The binder covers a surface of an RHS-family protein from Bacillales that is built mostly from loops and strands, with a small helical contribution. Prolines and other nonpolar side chains lie there among polar residues and exposed backbone groups. Every structure and outcome described here is predicted, and none rests on a binding measurement.

The target sequence, which may be a single domain of the protein, is: MEDFTKEILETKPMNSPLPKKWYDKGGKISIDSDGTWTYTNKSGVSVRYPDGFPDFTPFMHPNVKPVKIEIQSPKNNPKDFENANKEAKLTKDTDPPIIDIRRPPEGYTWHHHQDGKTMMLVDEDIHREFRHIGGQSKVNGKNK

The starting design is a 63-residue minibinder: NLEAIFRELTKYYSAYDLFKIIRRRGIEAGGEDPDLLELLKISQKVAYEQRMKVHGEFFGLNQ

Structure prediction before any mutation:
């Protein structure tokens, strides 16, 4: 049932985990009739990849709407976090609170939406798990 | 039914906050409790709905 043809594997979302490593961790993968991949981890958490990008909408902080900023990354990623925190009006006294204006609130991260201008405050662990390419570079992580 | 109960709870807690609790309880139960697995699916669906109301408004999808 997990036999992915070469043709199907060529439709893998670019920003998704490697299927073999995902299954090795007890995960599952499904592809719906419109070609959208869904990765489900061992504990039952699912992320859909419409148009090849992960949709973290279910995992956004409940009190923080998406914000639009002038993206400074890759040159100045902490500036993007600072601008997102400010645009979302987060302080040490809000829910969520921030400790450092140049960092996301604890337990979350600012996800760069594929539109190139929107930031979404998303569960840090889920964002890391489903945006990672399965640690492939880390396994071979030495330079030549 | 489980979904109706879950949606009633979202009057007091966000669907995402409930998702976190259900996920933790499911892991503690060994990951095979069918009611917790079903509630986990429900929580993700409802969290998506709640965020799409907010997300759609932000992108003009409520028009």
């Amino acid at each position: 049932m997990e036999d992915f043809t070469k043709e199907i594997l060529e439709t893998k979302p670019m920003n998704s985990p490697l299927p073999k490593k995902w299954y090795d961790k007890g995960g599952k993968i499904s592809i719906d009739s419109d070609g959208t991949w869904t990765y489900t981890n061992k504990s039952g958490v699912s992320v859909r990849y419409p148009d090849g990008f992960p949709d973290f909408t279910p995992f956004m902080h409940p009190n923080v709407k998406p914000v639009k900023i002038e993206i400074q990354s890759p040159k100045n990623n902490p500036k993007d976090f600072e601008n997102a925190n400010k645009e979302a009006k987060l302080t040490k006294d809000t829910d969520p609170p921030i400790i450092d204006i140049r960092r996301p609130p604890e337990g979350y991260t600012w996800h760069h939406h594929q539109d190139g201008k929107t930031m979404m405050l998303v569960d840090e662990d889920i964002h890391r798990e489903f945006r990672h390419i399965g640690g492939q570079s880390k396994v071979n992580g030495k330079n030549k | 039914n489980l979904e109706a109960i879950f949606r009633e709870l979202t009057k007091y807690y966000s669907a995402y906050d409930l998702f976190k609790i259900i996920r933790r309880r499911g892991i503690e139960a060994g990951g095979e409790d069918p009611d917790l697995l079903e509630l986990l699916k429900i929580s993700q669906k409802v969290a998506y709905e709640q965020r799409m109301k907010v997300h759609g408004e932000f992108f003009g999808l409520n028009q």

The binder engages mainly through its second and third helices. Helix 2 presents Tyr16, Phe19, Lys20 and Arg23 to a patch that includes target Val45, Phe59, Tyr108 and Asp123. Helix 3 runs from target Gly44 along the stretch between Thr57 and Lys68. The starting design serves as the initial running best.

Step 1 combines Tyr16→Glu and Leu37→Gln, and the predicted effect on binding is strongly unfavorable. Binder Tyr16 lies against target Phe59, Pro62, Tyr108 and Asp123 and hydrogen-bonds to that aspartate, whereas Leu37 only grazes target Ser43. The variant cannot be placed reliably on the target. A plausible cause is that glutamate removes the ring and brings a negative charge near Asp123, although the two mutations are not tested apart.

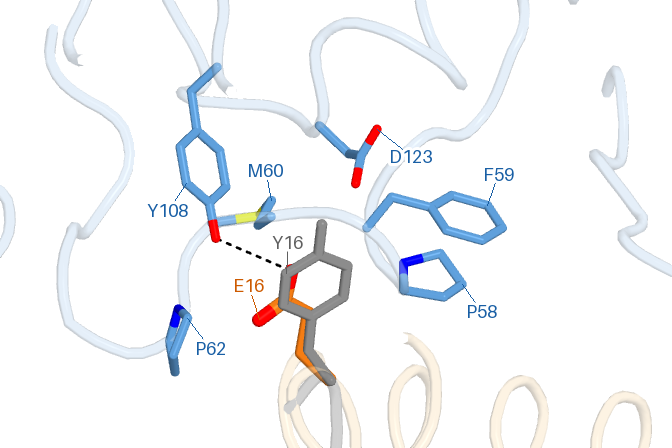
Tyr16→Glu is shown with the old side chain in gray, the new one in orange, and target residues including Phe59, Pro62, Tyr108 and Asp123 in blue. Here and below, any dashes link polar atoms that lie close in one sampled model; only those that persist from model to model count as bonds in the text.

In step 2, modeling suggests that with Ile27→Val and Leu40→Tyr the binder loses much of its affinity. Binder Ile27 has only marginal contact with target Ser43, while Leu40 rests on the target strand at Gly44. No dependable binding mode emerges for the variant. Because glycine lets a helix approach closely, there may be too little room for a rigid tyrosine ring.

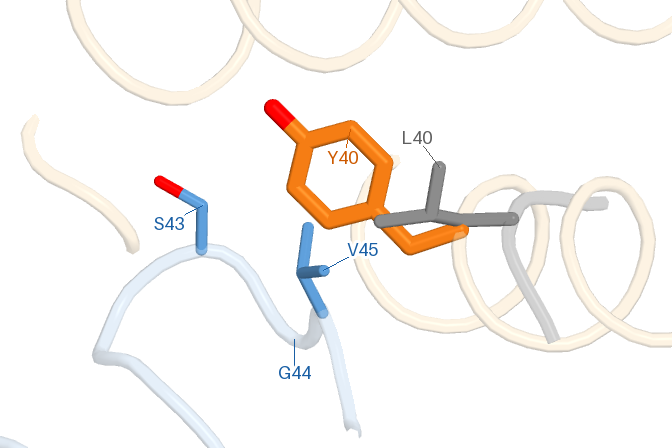
Leu40→Tyr is shown beside target Ser43, Gly44 and Val45.

For the step 3 variant, Arg51→Asn with Phe59→Gln, predicted affinity rises relative to the running best. Binder Arg51 extends across target Thr57, Met60 and Pro62 and hydrogen-bonds to the backbone of Pro62 and Val64. The shorter Asn51 bonds to the backbone of Thr57 instead and stays against Met60, while binder Met52 gains contact with Thr57. Binder Gln59 gives up the contact that phenylalanine makes with target Thr118. The compact hydrogen bond at position 51 is the likelier benefit, perhaps because asparagine has less flexibility to lose on binding. Both mutations are carried forward.

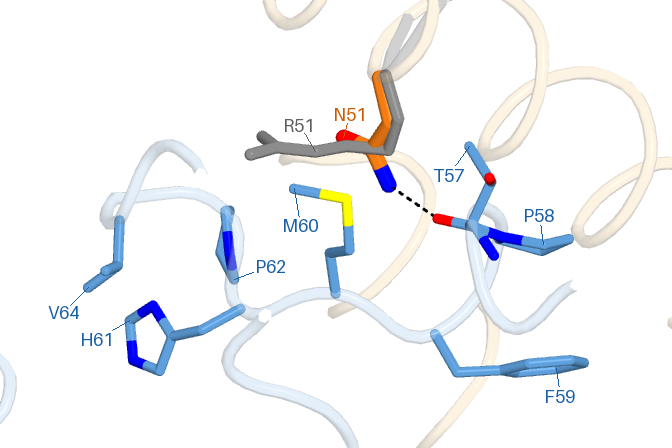
Arg51→Asn is shown with target Thr57, Met60, Pro62, Val64 and their neighbors.

Step 4 modifies the binder through Gln44→Ala and Val54→Ala, and its computed affinity falls sharply. Binder Gln44 hydrogen-bonds to the backbone of target Gly44 and Ser46 while lying against target Val45 and Phe59. Binder Val54 merely brushes target Lys65. The variant's position on the target is uncertain, probably because alanine can neither reach the strand nor supply the amide that pairs with it.

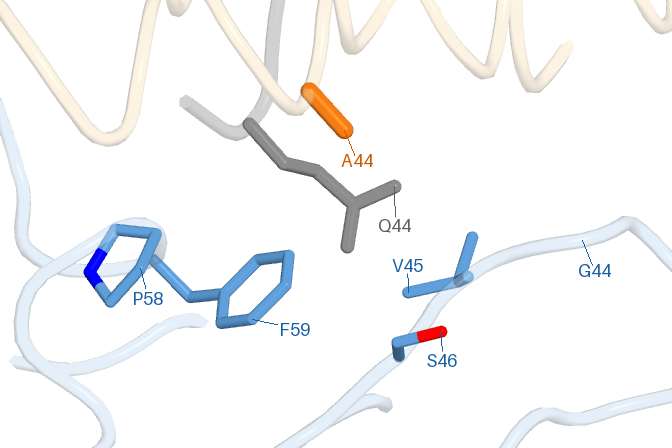
Gln44→Ala is shown with target Gly44, Val45, Ser46, Pro58 and Phe59.

In step 5, the variant with Leu40→Met and His55→Leu is predicted to perform better against the target than the running best. Binder Met40 keeps the contact with target Gly44 and extends it to Val45. Binder Leu55 meets target Thr57 and Met60 as well as Pro66, the partner of the former histidine. Both side chains appear to improve the nonpolar fit, methionine by bending along the strand and leucine by settling into the loop, but their shares cannot be separated. Both join the running best.

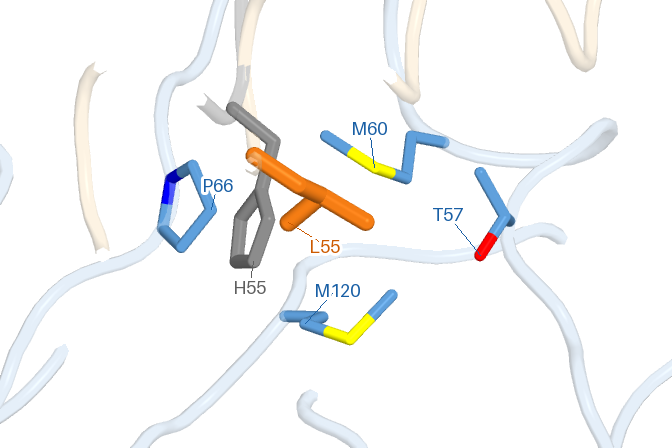
His55→Leu is shown among target Thr57, Met60, Pro66 and Met120.

Step 6 introduces Ser14→Gly and Phe58→Tyr, whose computed effect on binding is highly unfavorable. Binder Ser14, in the loop before helix 2, touches target Pro62, and glycine loses that contact. Binder Phe58 lies across target Pro66, Val67, Lys68 and Thr118, of which tyrosine retains only Pro66 and Lys68. The added hydroxyl may shift the ring out of its seat, and glycine may also loosen the binder loop.

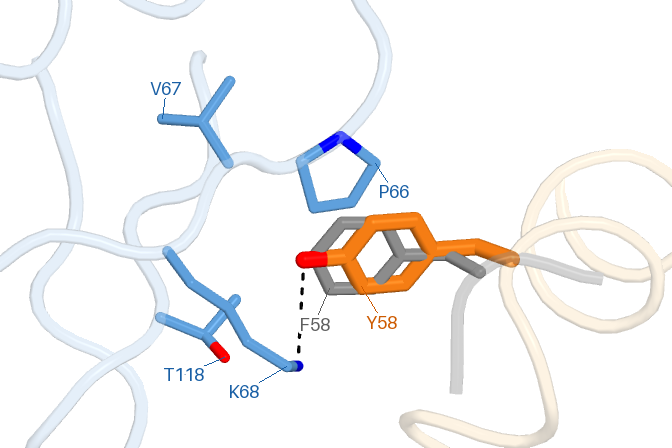
Phe58→Tyr is shown with target Pro66, Val67, Lys68 and Thr118.

Modeling of step 7 suggests that, upon Leu37→Ile and Phe58→Met, the binder loses affinity. Ile37 drops the faint contacts that leucine makes with target Lys42, Ser43 and Gly44. Met58 holds on to target Pro66 but loses Val67, Lys68 and Thr118. Together with the tyrosine result, this suggests that the site suits a broad, flat ring with no polar substituent.

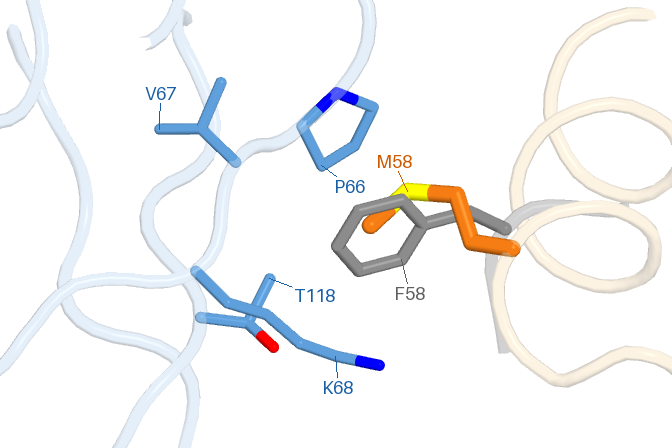
Phe58→Met is shown against target Pro66, Val67, Lys68 and Thr118.

For the Tyr16→His and Leu55→Gln variant of step 8, expected affinity falls below that of the running best. Binder His16 keeps target Pro62 and Tyr108 and forms a hydrogen bond to the latter, but it no longer reaches target Phe59 or Asp123. Binder Gln55 stays on target Met60 and Pro66 and loses Thr57. The new hydrogen bond apparently does not offset a smaller ring at one position and a polar amide at the other.

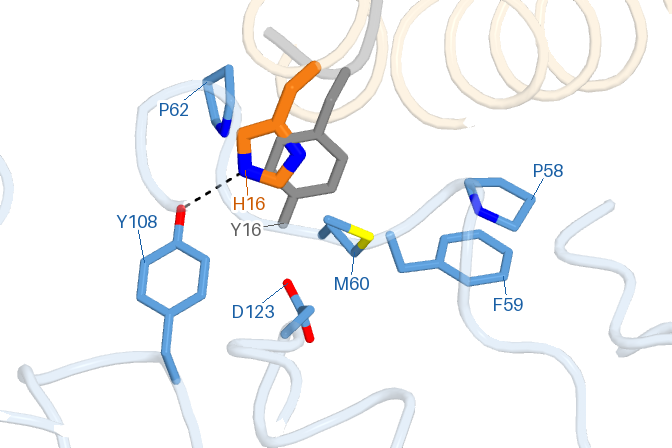
Tyr16→His is shown with target residues including Phe59, Pro62, Tyr108 and Asp123.

In step 9 the binder is altered through Arg23→Lys and Asn51→Phe, and its predicted affinity drops steeply. In the running best, binder Arg23 lies on target Val45 and forms a salt bridge with Asp123, while Asn51 bonds to the backbone of target Thr57. The variant yields no trustworthy complex. Lysine preserves the charge, so suspicion falls mainly on phenylalanine, which removes a hydrogen bond and adds bulk close to the target loop.

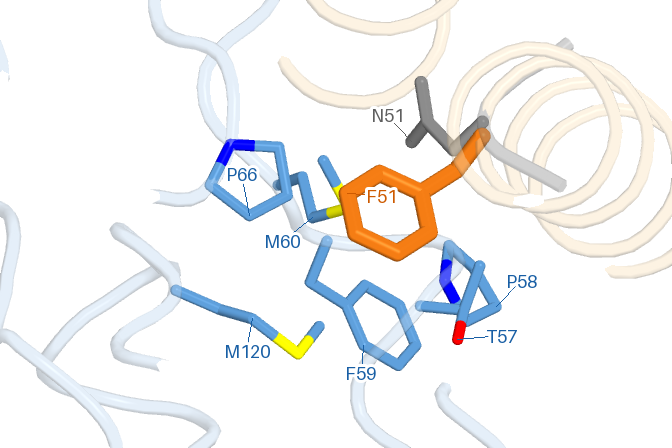
Asn51→Phe is overlaid on the earlier design's pose, near target Thr57, Met60, Pro66 and Met120.

Against the target, the step 10 variant, Tyr16→Glu with Tyr48→Phe, is modeled as performing far worse than the running best. Binder Tyr48 rests on target Thr57 and Pro58, contacts that phenylalanine could in principle keep, but the variant has no reliable pose in which to check this. Glutamate at position 16 has now accompanied a large loss with different partner mutations, which makes it the likelier cause.

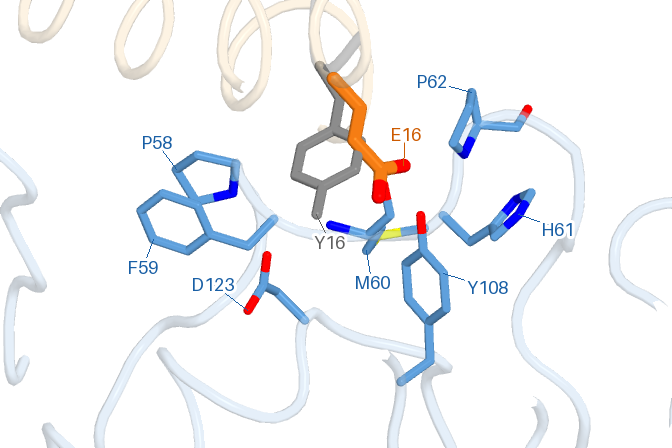
Tyr16→Glu is overlaid on the earlier design's pose, near target Phe59, Pro62, Tyr108 and Asp123.

Step 11 pairs Asp17→Tyr with Arg23→Glu, and the expected effect on binding is strongly unfavorable. Binder Tyr17 loses the aspartate's slight contact with target Pro62. Glu23 still touches target Val45 but cannot form the salt bridge with Asp123. Binder Lys20 pairs with that aspartate instead and gives up its hydrogen bond to target Tyr108, while Leu55 loses target Thr57 and Met60. Repulsion between Glu23 and Asp123 may therefore disturb the seating of both helices.

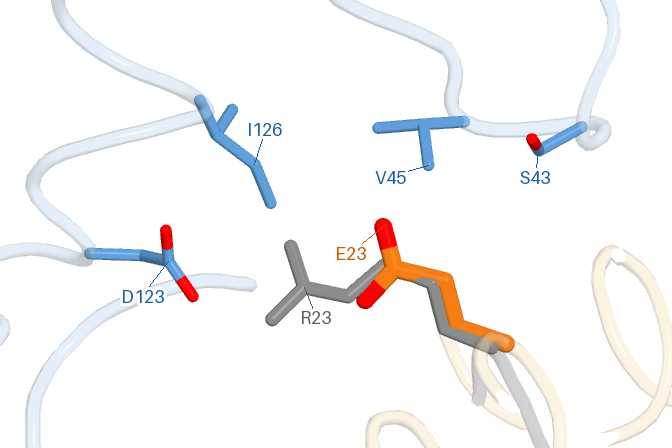
Arg23→Glu is shown with target Ser43, Val45, Asp123 and Ile126.

In step 12, modeling indicates that Gln44→Ile and Asn51→Phe cost the binder much of its affinity. The replaced amides both hydrogen-bond to the target backbone, Gln44 at Gly44 and Ser46, and Asn51 at Thr57. Neither new side chain can do so, and no convincing bound arrangement is found. In line with steps 4 and 9, nonpolar residues seem to be poor substitutes where backbone groups need partners.

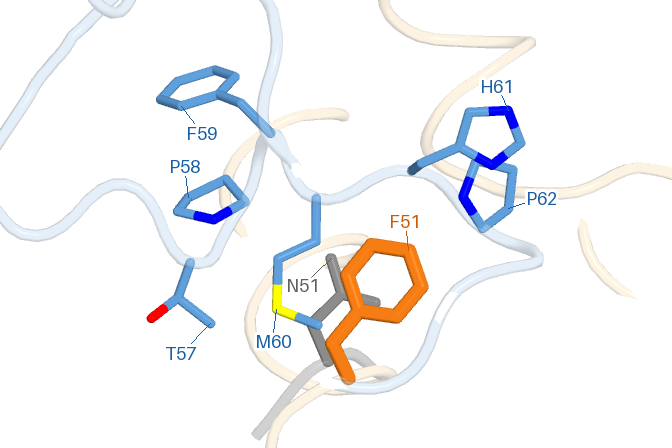
Asn51→Phe is overlaid on the earlier design's pose, beside the target segment from Thr57 to Pro62.

For the step 13 variant, Lys20→Arg with Met52→Gln, predicted affinity stays about level with the running best. The hydrogen bond from binder Lys20 to target Tyr108 gives way to a glancing contact, and Gln52 only skims target Thr57. Binder Leu55 also loses target Thr57 and Met60. These thinner contacts do not explain the unchanged outcome, and the mutations are not retained.

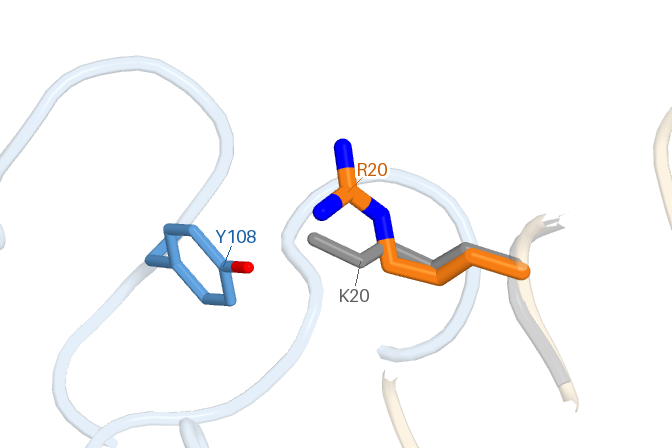
Lys20→Arg is shown next to target Tyr108.

Step 14 changes the binder through Gly56→Ala and Gln59→Phe, and its modeled affinity rises. Binder Gln59 has no stable partner, whereas the restored phenylalanine lies against target His113 and Thr118. Position 56 makes no steady contact in either form, though alanine may stabilize helix 3. Either effect could outweigh the lost contact between binder Met52 and target Thr57. Both mutations are kept, and the result fits the view that the gain in step 3 comes from Asn51.

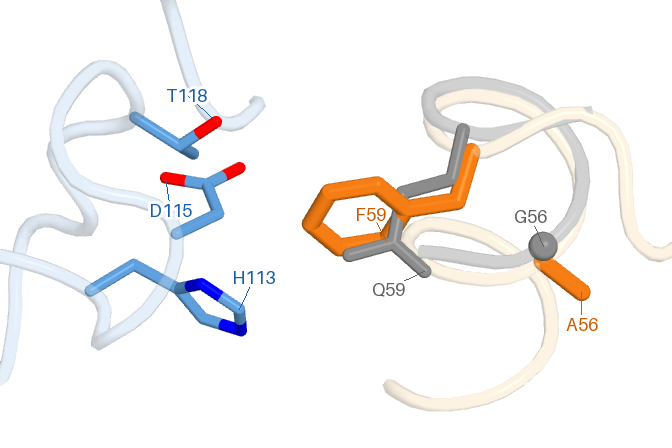
Gln59→Phe and Gly56→Ala are shown with target His113, Asp115 and Thr118.

In step 15, the variant bearing Tyr16→Ser and Leu37→Phe is predicted to bind less well than the running best. Binder Ser16 retains only target Pro62, losing Phe59, Tyr108 and Asp123. Binder Phe37 makes firmer contact with target Ser43 and Gly44 than leucine does, apparently without compensating. Serine has a hydroxyl, but it seems too short to deliver it to Asp123 or to cover the surrounding patch.

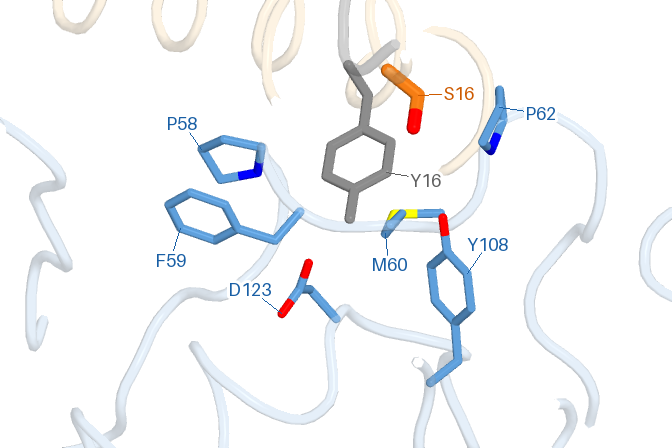
Tyr16→Ser is shown among target residues including Phe59, Pro62, Tyr108 and Asp123.

Step 16 applies Tyr16→Phe and Leu55→Phe, and the predicted effect on binding is unfavorable. Binder Phe16 stays against target Phe59 and Tyr108 but loses Pro62 and Asp123, including the hydrogen bond. Binder Phe55 keeps target Pro66 and Met120 but loses Thr57 and Met60. The missing hydroxyl, a ring that fits the loop less well than leucine, or both could be responsible.

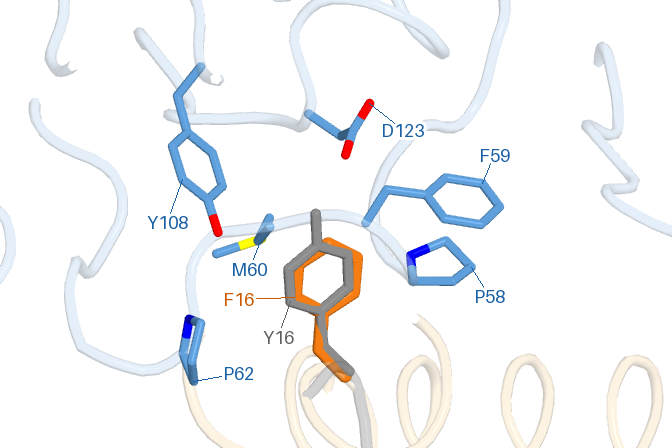
Tyr16→Phe is shown with target Phe59, Pro62, Tyr108, Asp123 and nearby residues.

The best design overall is the one from step 14, which is predicted to bind far better than the starting design and has a confidently modeled interface. It carries Leu40→Met, Arg51→Asn, His55→Leu and Gly56→Ala, with position 59 returned to phenylalanine.

Its sequence is: NLEAIFRELTKYYSAYDLFKIIRRRGIEAGGEDPDLLELMKISQKVAYEQNMKVLAEFFGLNQ

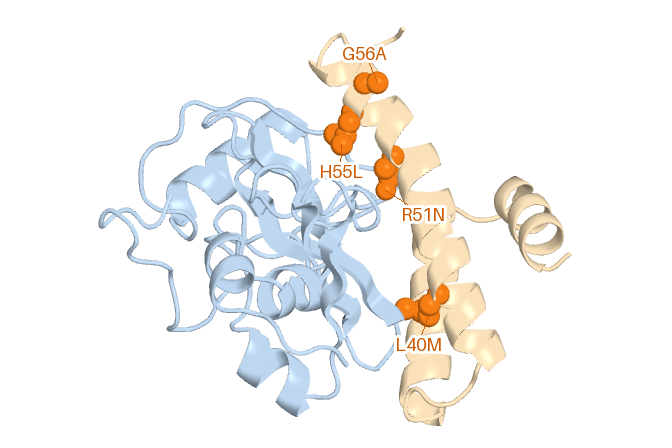
The whole final complex is shown with the target in pale blue, the binder in pale orange, and the side chains that differ from the start as orange spheres.

Because the mutations come in pairs, preferences at single positions remain inferences. On binder helix 2, the predictions favor tyrosine at 16, whose ring covers target Phe59, Pro62 and Tyr108 while its hydroxyl reaches Asp123. Binder Phe19 and Arg23 lie over target Val45 and Ile126, with the arginine keeping a positive charge near Asp123. On helix 3, they favor the amides Gln44 and Asn51 as partners for the target backbone. The side chains around these are preferably nonpolar: a flexible methionine at 40, leucine at 55 and phenylalanine at 58 and 59, with Ala47 and Tyr48 covering target Pro58 and alanine at 56 possibly supporting the helix. The predictions argue against acidic residues at binder positions 16 and 23, loss of the ring or hydroxyl at 16, nonpolar replacements at 44 and 51, bulky rings at 40 and 55, and a more polar or more slender side chain at 58.